# Shaping a nanobody against a response regulator

The target is a response regulator from Pseudomonadota, possibly a single domain of it: MAVKVMIVDDSFMMRMLIADVVKADPDLSVVGDADNGKTAMDRVAGFAPDVVLLDIEMPVMDGLETLKRLKLASRAKVIIVSSVAQVGSPQAMEARRLGAFDVIAKPSGAMSLDLKEKRGSEIVRAVRKAAGLPA

The starting nanobody, numbered sequentially along its chain: EVQLVESGGGLVKPGGSLRLSCAASGFTISSNDDFWFRQAPGKEREFVSAISKKGIQKYADSVKGRFTISRDNAKNSLYLQMNSLRAEDTAVYYCVTEESHSSKDVQYWGQGTLVTVSS

Every structure and every verdict on binding here comes from a computed prediction, not a measurement.

## Around the target's Ser11, Phe12 and Met13

The nanobody's Ala50 only grazes the target's Met13 and Met16. Is isoleucine in place of Ala50 an improvement or a regression? A large regression in predicted binding, so the template, meaning the best design so far, stays as it is. No reliable bound arrangement emerges, perhaps because the branched side chain needs more room than this spot offers.

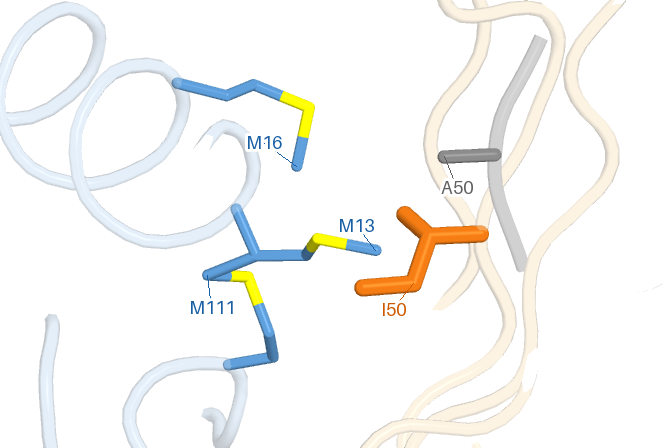
Isoleucine in place of Ala50, with the old side chain gray, the new one orange, and the target's Met13, Met16 and Met111 blue. These views use one predicted model apiece and draw its polar contacts as dashes; the text goes by what most predictions agree on, which may be fewer bonds.

The nanobody's Glu98, in CDR3, rests against the target's Ser11 and hydrogen-bonds to it and to the backbone of Phe12. Would passing over isoleucine in place of Glu98 mean missing a better binder? No, predicted binding declines sharply. The variant finds no convincing position on the target, plausibly because a hydrocarbon side chain cannot accept those hydrogen bonds.

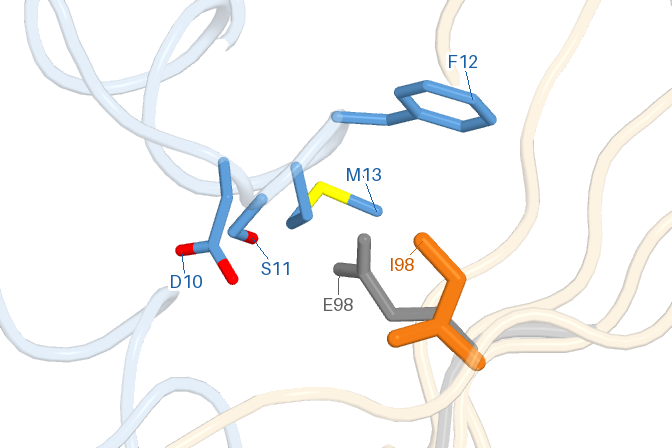
Isoleucine in place of Glu98, overlaid on the template's pose, with the target's Asp10, Ser11, Phe12 and Met13.

Does glutamine in place of that same Glu98, together with tyrosine in place of Lys54, which brushes the target's Asp114, make the nanobody less effective? Yes, it is predicted to be far less effective, and the complex is too uncertain to read. Glutamine keeps glutamate's shape without its charge, so the charge may matter, but the tyrosine could also be responsible.

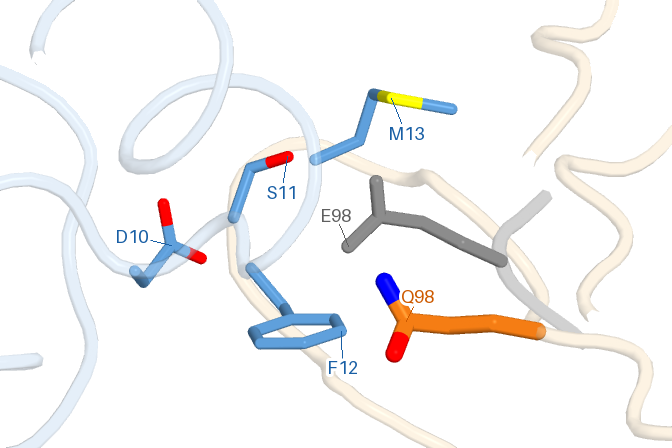
Glutamine in place of Glu98, with the target's Asp10, Ser11, Phe12 and Met13.

In CDR1, Asp33 lies against the target's Met13. Is alanine in place of Asp33 a step forward or back? A step back in modelled binding, with no dependable structure to inspect. Trimming away the carboxylate may cost that contact or unsettle the nearby loops.

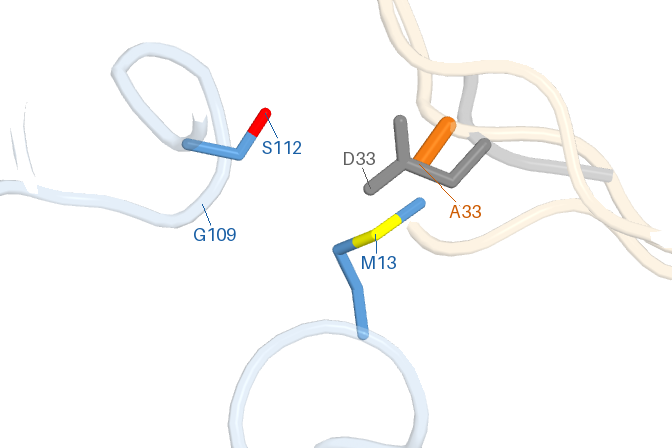
Alanine in place of Asp33, with the target's Met13, Gly109 and Ser112.

## The target's stretch from Gly109 to Leu113

Ile56, in CDR2, leans on the target's Leu113. If we set aside arginine in place of Ile56, do we lose a better binder? No, predicted binding is far weaker. The nanobody cannot be placed with confidence, and a likely reason is that a charged, flexible side chain suits this hydrophobic neighborhood poorly.

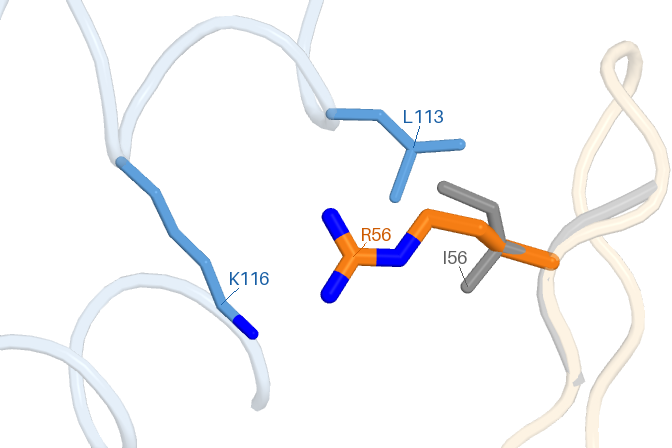
Arginine in place of Ile56, overlaid on the template's pose, with the target's Leu113 and Lys116.

Ser100, in CDR3, nestles against the target's Gly109 and Ala110 and hydrogen-bonds to the backbone of the latter. Does glutamine in place of Ser100 weaken binding? Yes, according to the prediction, which yields no trustworthy new contacts. Glutamine can also form hydrogen bonds, but it may be too long for such a close approach to the target's backbone.

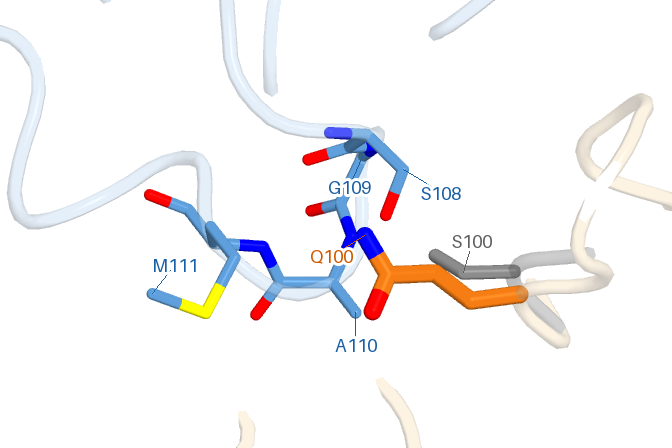
Glutamine in place of Ser100, overlaid on the template's pose, with the target's Ser108, Gly109, Ala110 and Met111.

## CDR3 and the surroundings of the target's Phe12

Lys104, in CDR3, has no lasting contact with the target. Is tyrosine in place of Lys104 an improvement or a regression? A predicted improvement, and this variant becomes the template. The tyrosine settles against Met58 and Pro59 in a target loop. Methionine and proline both make good partners for an aromatic ring, so the gain probably comes from covering additional nonpolar surface.

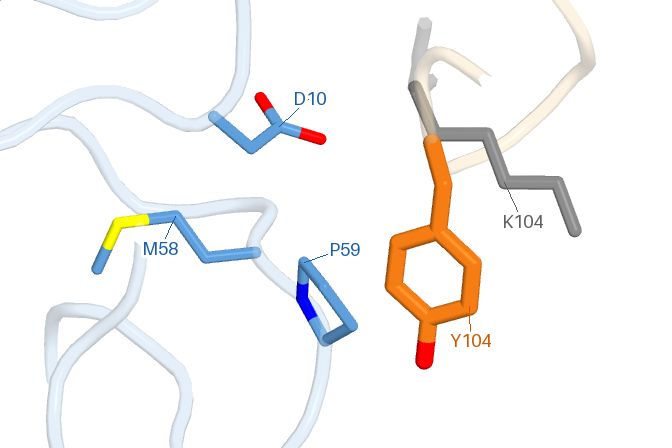
Tyrosine in place of Lys104, with the target's Asp10, Met58 and Pro59.

Phe35, in CDR1, spans the target's helical residues Phe12, Met13 and Met16. Would leaving out leucine in place of Phe35 cost us a better binder? No, computed binding falls steeply, and no credible complex appears. Leucine is still hydrophobic, which suggests that this patch also needs the breadth and flatness of a ring.

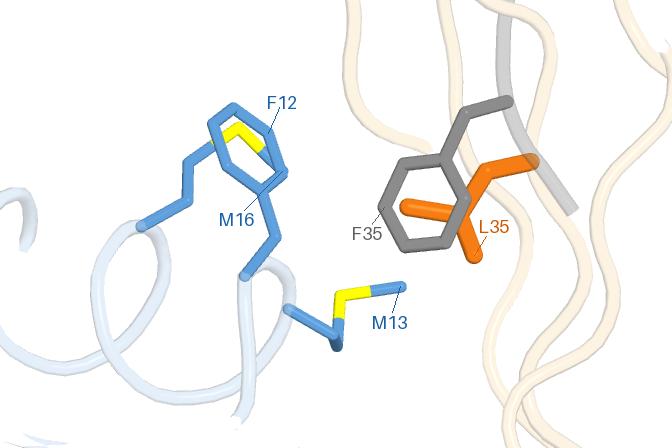
Leucine in place of Phe35, with the target's Phe12, Met13 and Met16.

Gln107, in CDR3, hydrogen-bonds to the backbone of the target's Asp10 and touches its Phe12. Does leucine in place of Gln107 make the nanobody less effective? Yes, it is modelled as less effective. Leucine keeps no steady hold on the target. The nanobody's Phe47 gains contact with the target's Phe12, but its Phe35, Ile56 and Val96 lose the target's Met16, Leu113 and Phe12, respectively. The glutamine's hydrogen bond may help seat the whole interface.

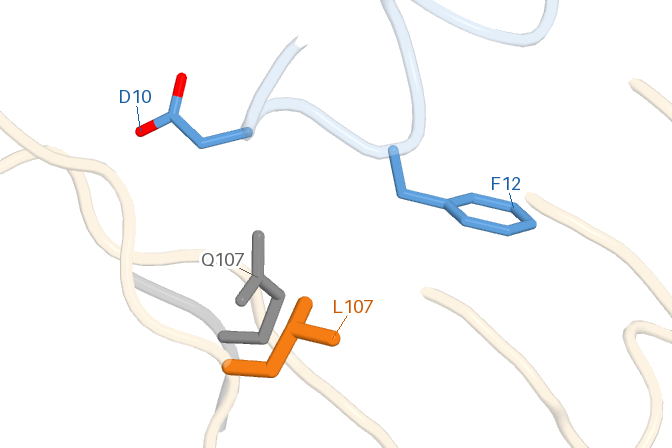
Leucine in place of Gln107, with the target's Asp10 and Phe12.

This round pairs leucine in place of Gln107 with leucine in place of Ser103, which just reaches the target's Glu57. Is the pair a gain or a loss against the template? A loss in predicted binding. The nanobody's Leu103 only skims the target's Asp10, Glu57 and Met58. Its Leu107 does touch the target's Phe12, yet its Phe35 and Val96 lose the same contacts as before. The missing glutamine hydrogen bond is again a plausible cause.

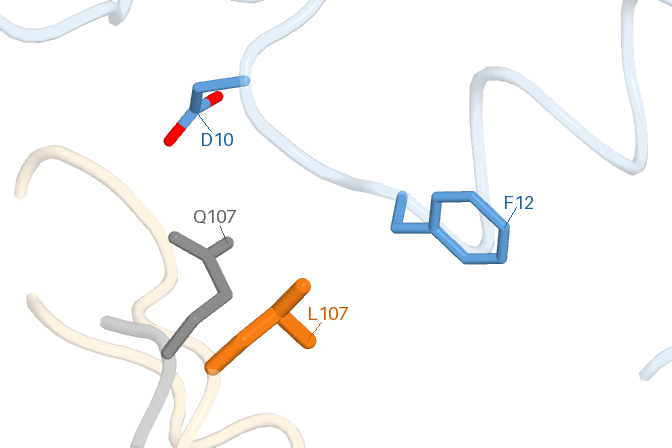
Leucine in place of Gln107 in the paired variant, with the target's Asp10 and Phe12.

## CDR2, CDR3 and the target's acidic loops

The nanobody's Asp105 touches the target's Ser11 and makes a backbone hydrogen bond to its Asp10, while lying near the negative charges of the target's Asp9 and Asp10. Consider alanine in place of Asp105, together with tryptophan in place of Ile56, the neighbor of the target's Leu113. Would skipping this pair mean missing a better binder? Yes, it is predicted to bind better, and both substitutions enter the template.

The nanobody's Trp56 lies on the target's Met13 and Leu17, while its Ala105 keeps the backbone bond and fits against the target's Asp10 and Ser11. New hydrophobic packing and relief of charge repulsion could each help, and this round cannot separate them.

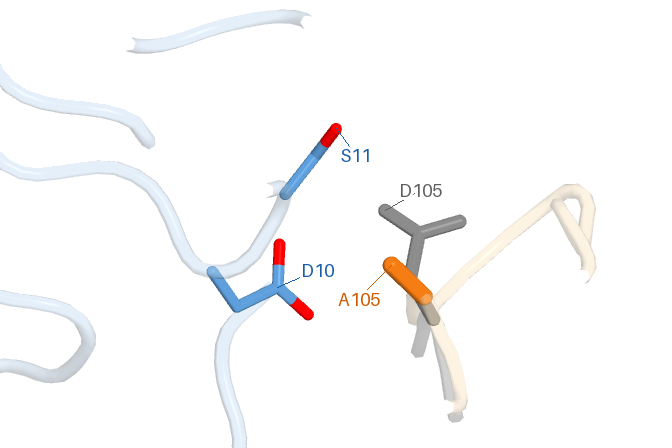
Alanine in place of Asp105, with the target's Asp10 and Ser11.

Does histidine in place of Ala105, beside the target's Asp10 and Ser11, make the nanobody less effective? No, predicted binding is about equal, and alanine stays. Histidine preserves alanine's contacts and adds a hydrogen bond to the target's Asp10, but the nanobody's Tyr104 loses a contact it has in the template with the target's Glu57. The gain and loss may cancel.

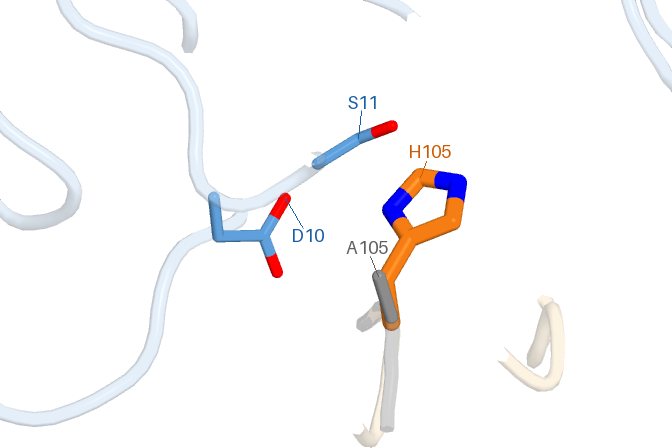
Histidine in place of Ala105, with the target's Asp10 and Ser11.

The nanobody's Ser52 scarcely meets the target's Met13, while its Tyr104 covers the target's Glu57, Met58 and Pro59. Is tyrosine in place of Ser52, with aspartate in place of Tyr104, an improvement or a regression? A predicted regression. The new tyrosine presses on the target's Met13, but the aspartate only grazes its Asp10, Glu57 and Pro59. Trading a ring for a negative charge near acidic residues is a likely cost, although neither substitution is tested alone.

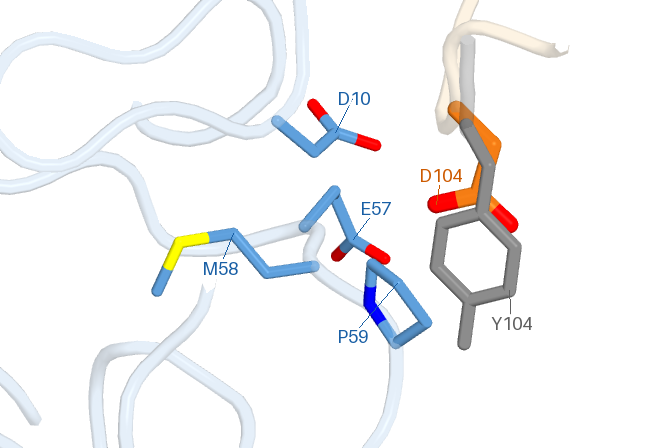
Aspartate in place of Tyr104, with the target's Asp10, Glu57, Met58 and Pro59.

Glu99, in CDR3, makes no persistent contact with the target. Would we overlook a better binder by omitting aspartate in place of Glu99? Yes, computed binding improves, and the substitution joins the template. Aspartate makes no persistent contact either, so the contacts do not explain the gain.

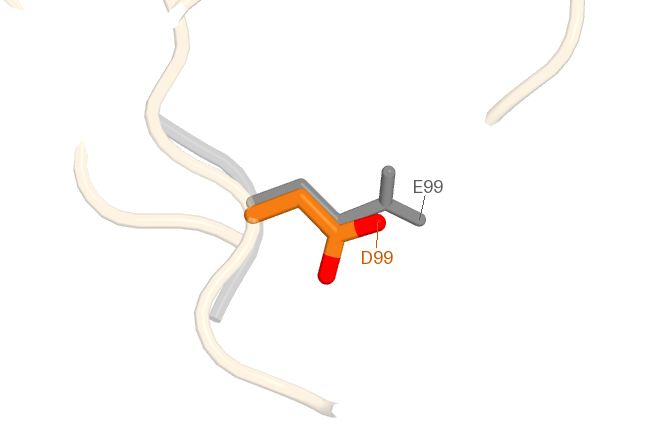
Aspartate in place of Glu99, with no target residue near enough to be drawn.

## From the target's Phe12 helix to its Glu57 loop

The nanobody's Phe35 still spans the target's Phe12, Met13 and Met16. Does valine in place of Phe35 weaken binding? Yes, binding is expected to be weaker. Valine reaches only the target's Phe12. The nanobody's Phe47 and Ala50 pick up the target's Phe12 and Met13, respectively, but its Trp56 loses the target's Leu17, and its Gln107 and Trp109 lose the target's Phe12. Like leucine, valine seems unable to fill the ring's space.

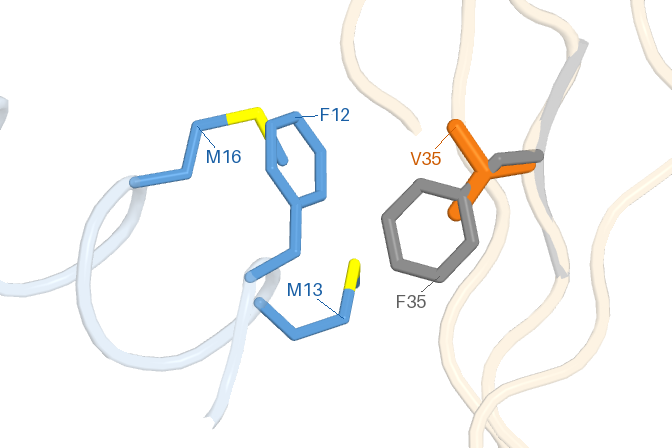
Valine in place of Phe35, with the target's Phe12, Met13 and Met16.

Is leucine in place of Asp33, which still rests on the target's Met13, an advance or a setback? A large setback in predicted binding. Leucine keeps that contact, but the nanobody's Trp56 leaves the target's Met13 and Leu17, and its Glu98 loses a hydrogen bond it makes in the template to the target's Met13 backbone. Since alanine also fares poorly, aspartate's compact, polar side chain may help keep its neighbors in position.

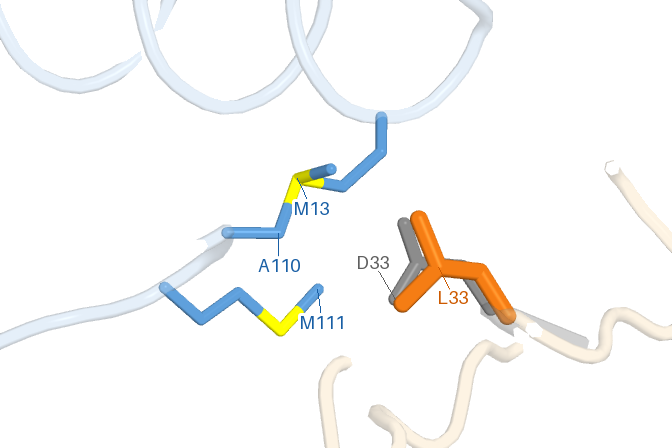
Leucine in place of Asp33, with the target's Met13, Ala110 and Met111.

The nanobody's Glu98 now sits against the target's Ser11 and Phe12, hydrogen-bonding to that serine and to the target's backbone at Phe12 and Met13. Would dropping tyrosine in place of Glu98 mean missing a better binder? No, modelled binding is far poorer, with no settled arrangement. A bulky ring bearing a hydroxyl probably cannot reproduce the hydrogen bonds of a carboxylate.

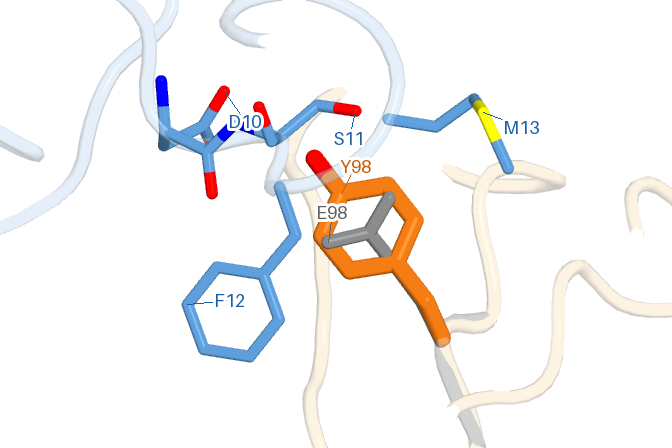
Tyrosine in place of Glu98, overlaid on the template's pose, with the target's Asp10, Ser11, Phe12 and Met13.

In the template, Ser103 hydrogen-bonds to the target's Glu57. Does methionine in place of Ser103 make the nanobody less effective? No, it is predicted to do about as well, and serine stays. Methionine lies against the same glutamate, apparently exchanging a hydrogen bond for packing of similar worth.

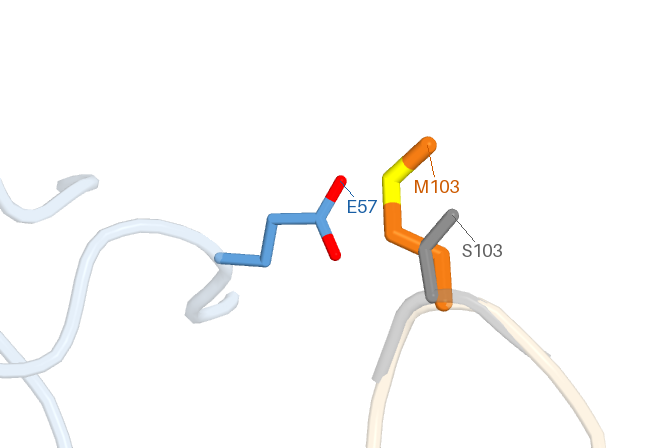
Methionine in place of Ser103, with the target's Glu57.

## The interface as a whole

The best design carries tryptophan in place of Ile56, aspartate in place of Glu99, tyrosine in place of Lys104 and alanine in place of Asp105. Its predicted binding is far better than the starting nanobody's, although confidence in the modelled interface is only moderate.

Its sequence: EVQLVESGGGLVKPGGSLRLSCAASGFTISSNDDFWFRQAPGKEREFVSAISKKGWQKYADSVKGRFTISRDNAKNSLYLQMNSLRAEDTAVYYCVTEDSHSSYAVQYWGQGTLVTVSS

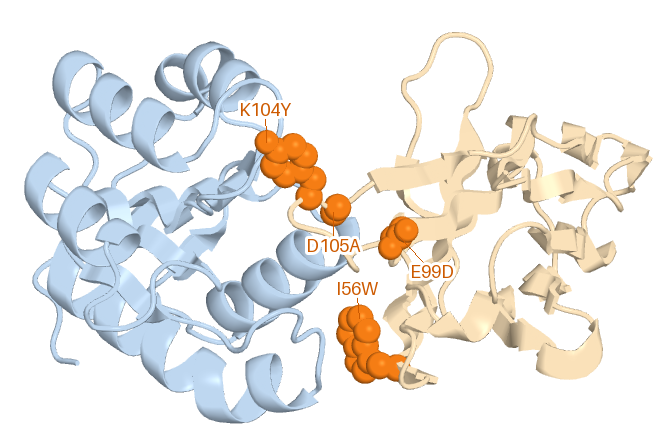
The final complex, with the target pale blue, the nanobody pale orange and the side chains that differ from the start as orange spheres.

What, then, does this target want from a binder? The predictions favor a largely aromatic surface over the target's Phe12, Met13, Met16 and Leu17. The nanobody's Phe35 is central to it, supported by Phe37, Phe47, Trp56, Val96 and Trp109. Beside that surface they favor specific polar residues on the binder: Glu98 and Gln107 for hydrogen bonds to the target's backbone, and Asp33 against the target's Met13. The nanobody's Lys58 keeps a salt bridge to the target's Asp20, though no round tests its value.

Within CDR3, the predictions favor a small serine at 100, an aromatic ring at 104 over the target's Met58 and Pro59, and, for unexplained reasons, aspartate at 99. Alanine and histidine serve about equally at 105, as do serine and methionine at 103. The evidence for removing the binder's Asp105 and for introducing Trp56 comes only from the pair.

On the binder, the predictions argue against smaller aliphatic residues at 35, isoleucine's bulk at 50, arginine's charge at 56 and hydrophobic replacements at 33, 98 or 107. More tentatively, they favor keeping negative charge away from 104 and 105, which face the target's acidic loops.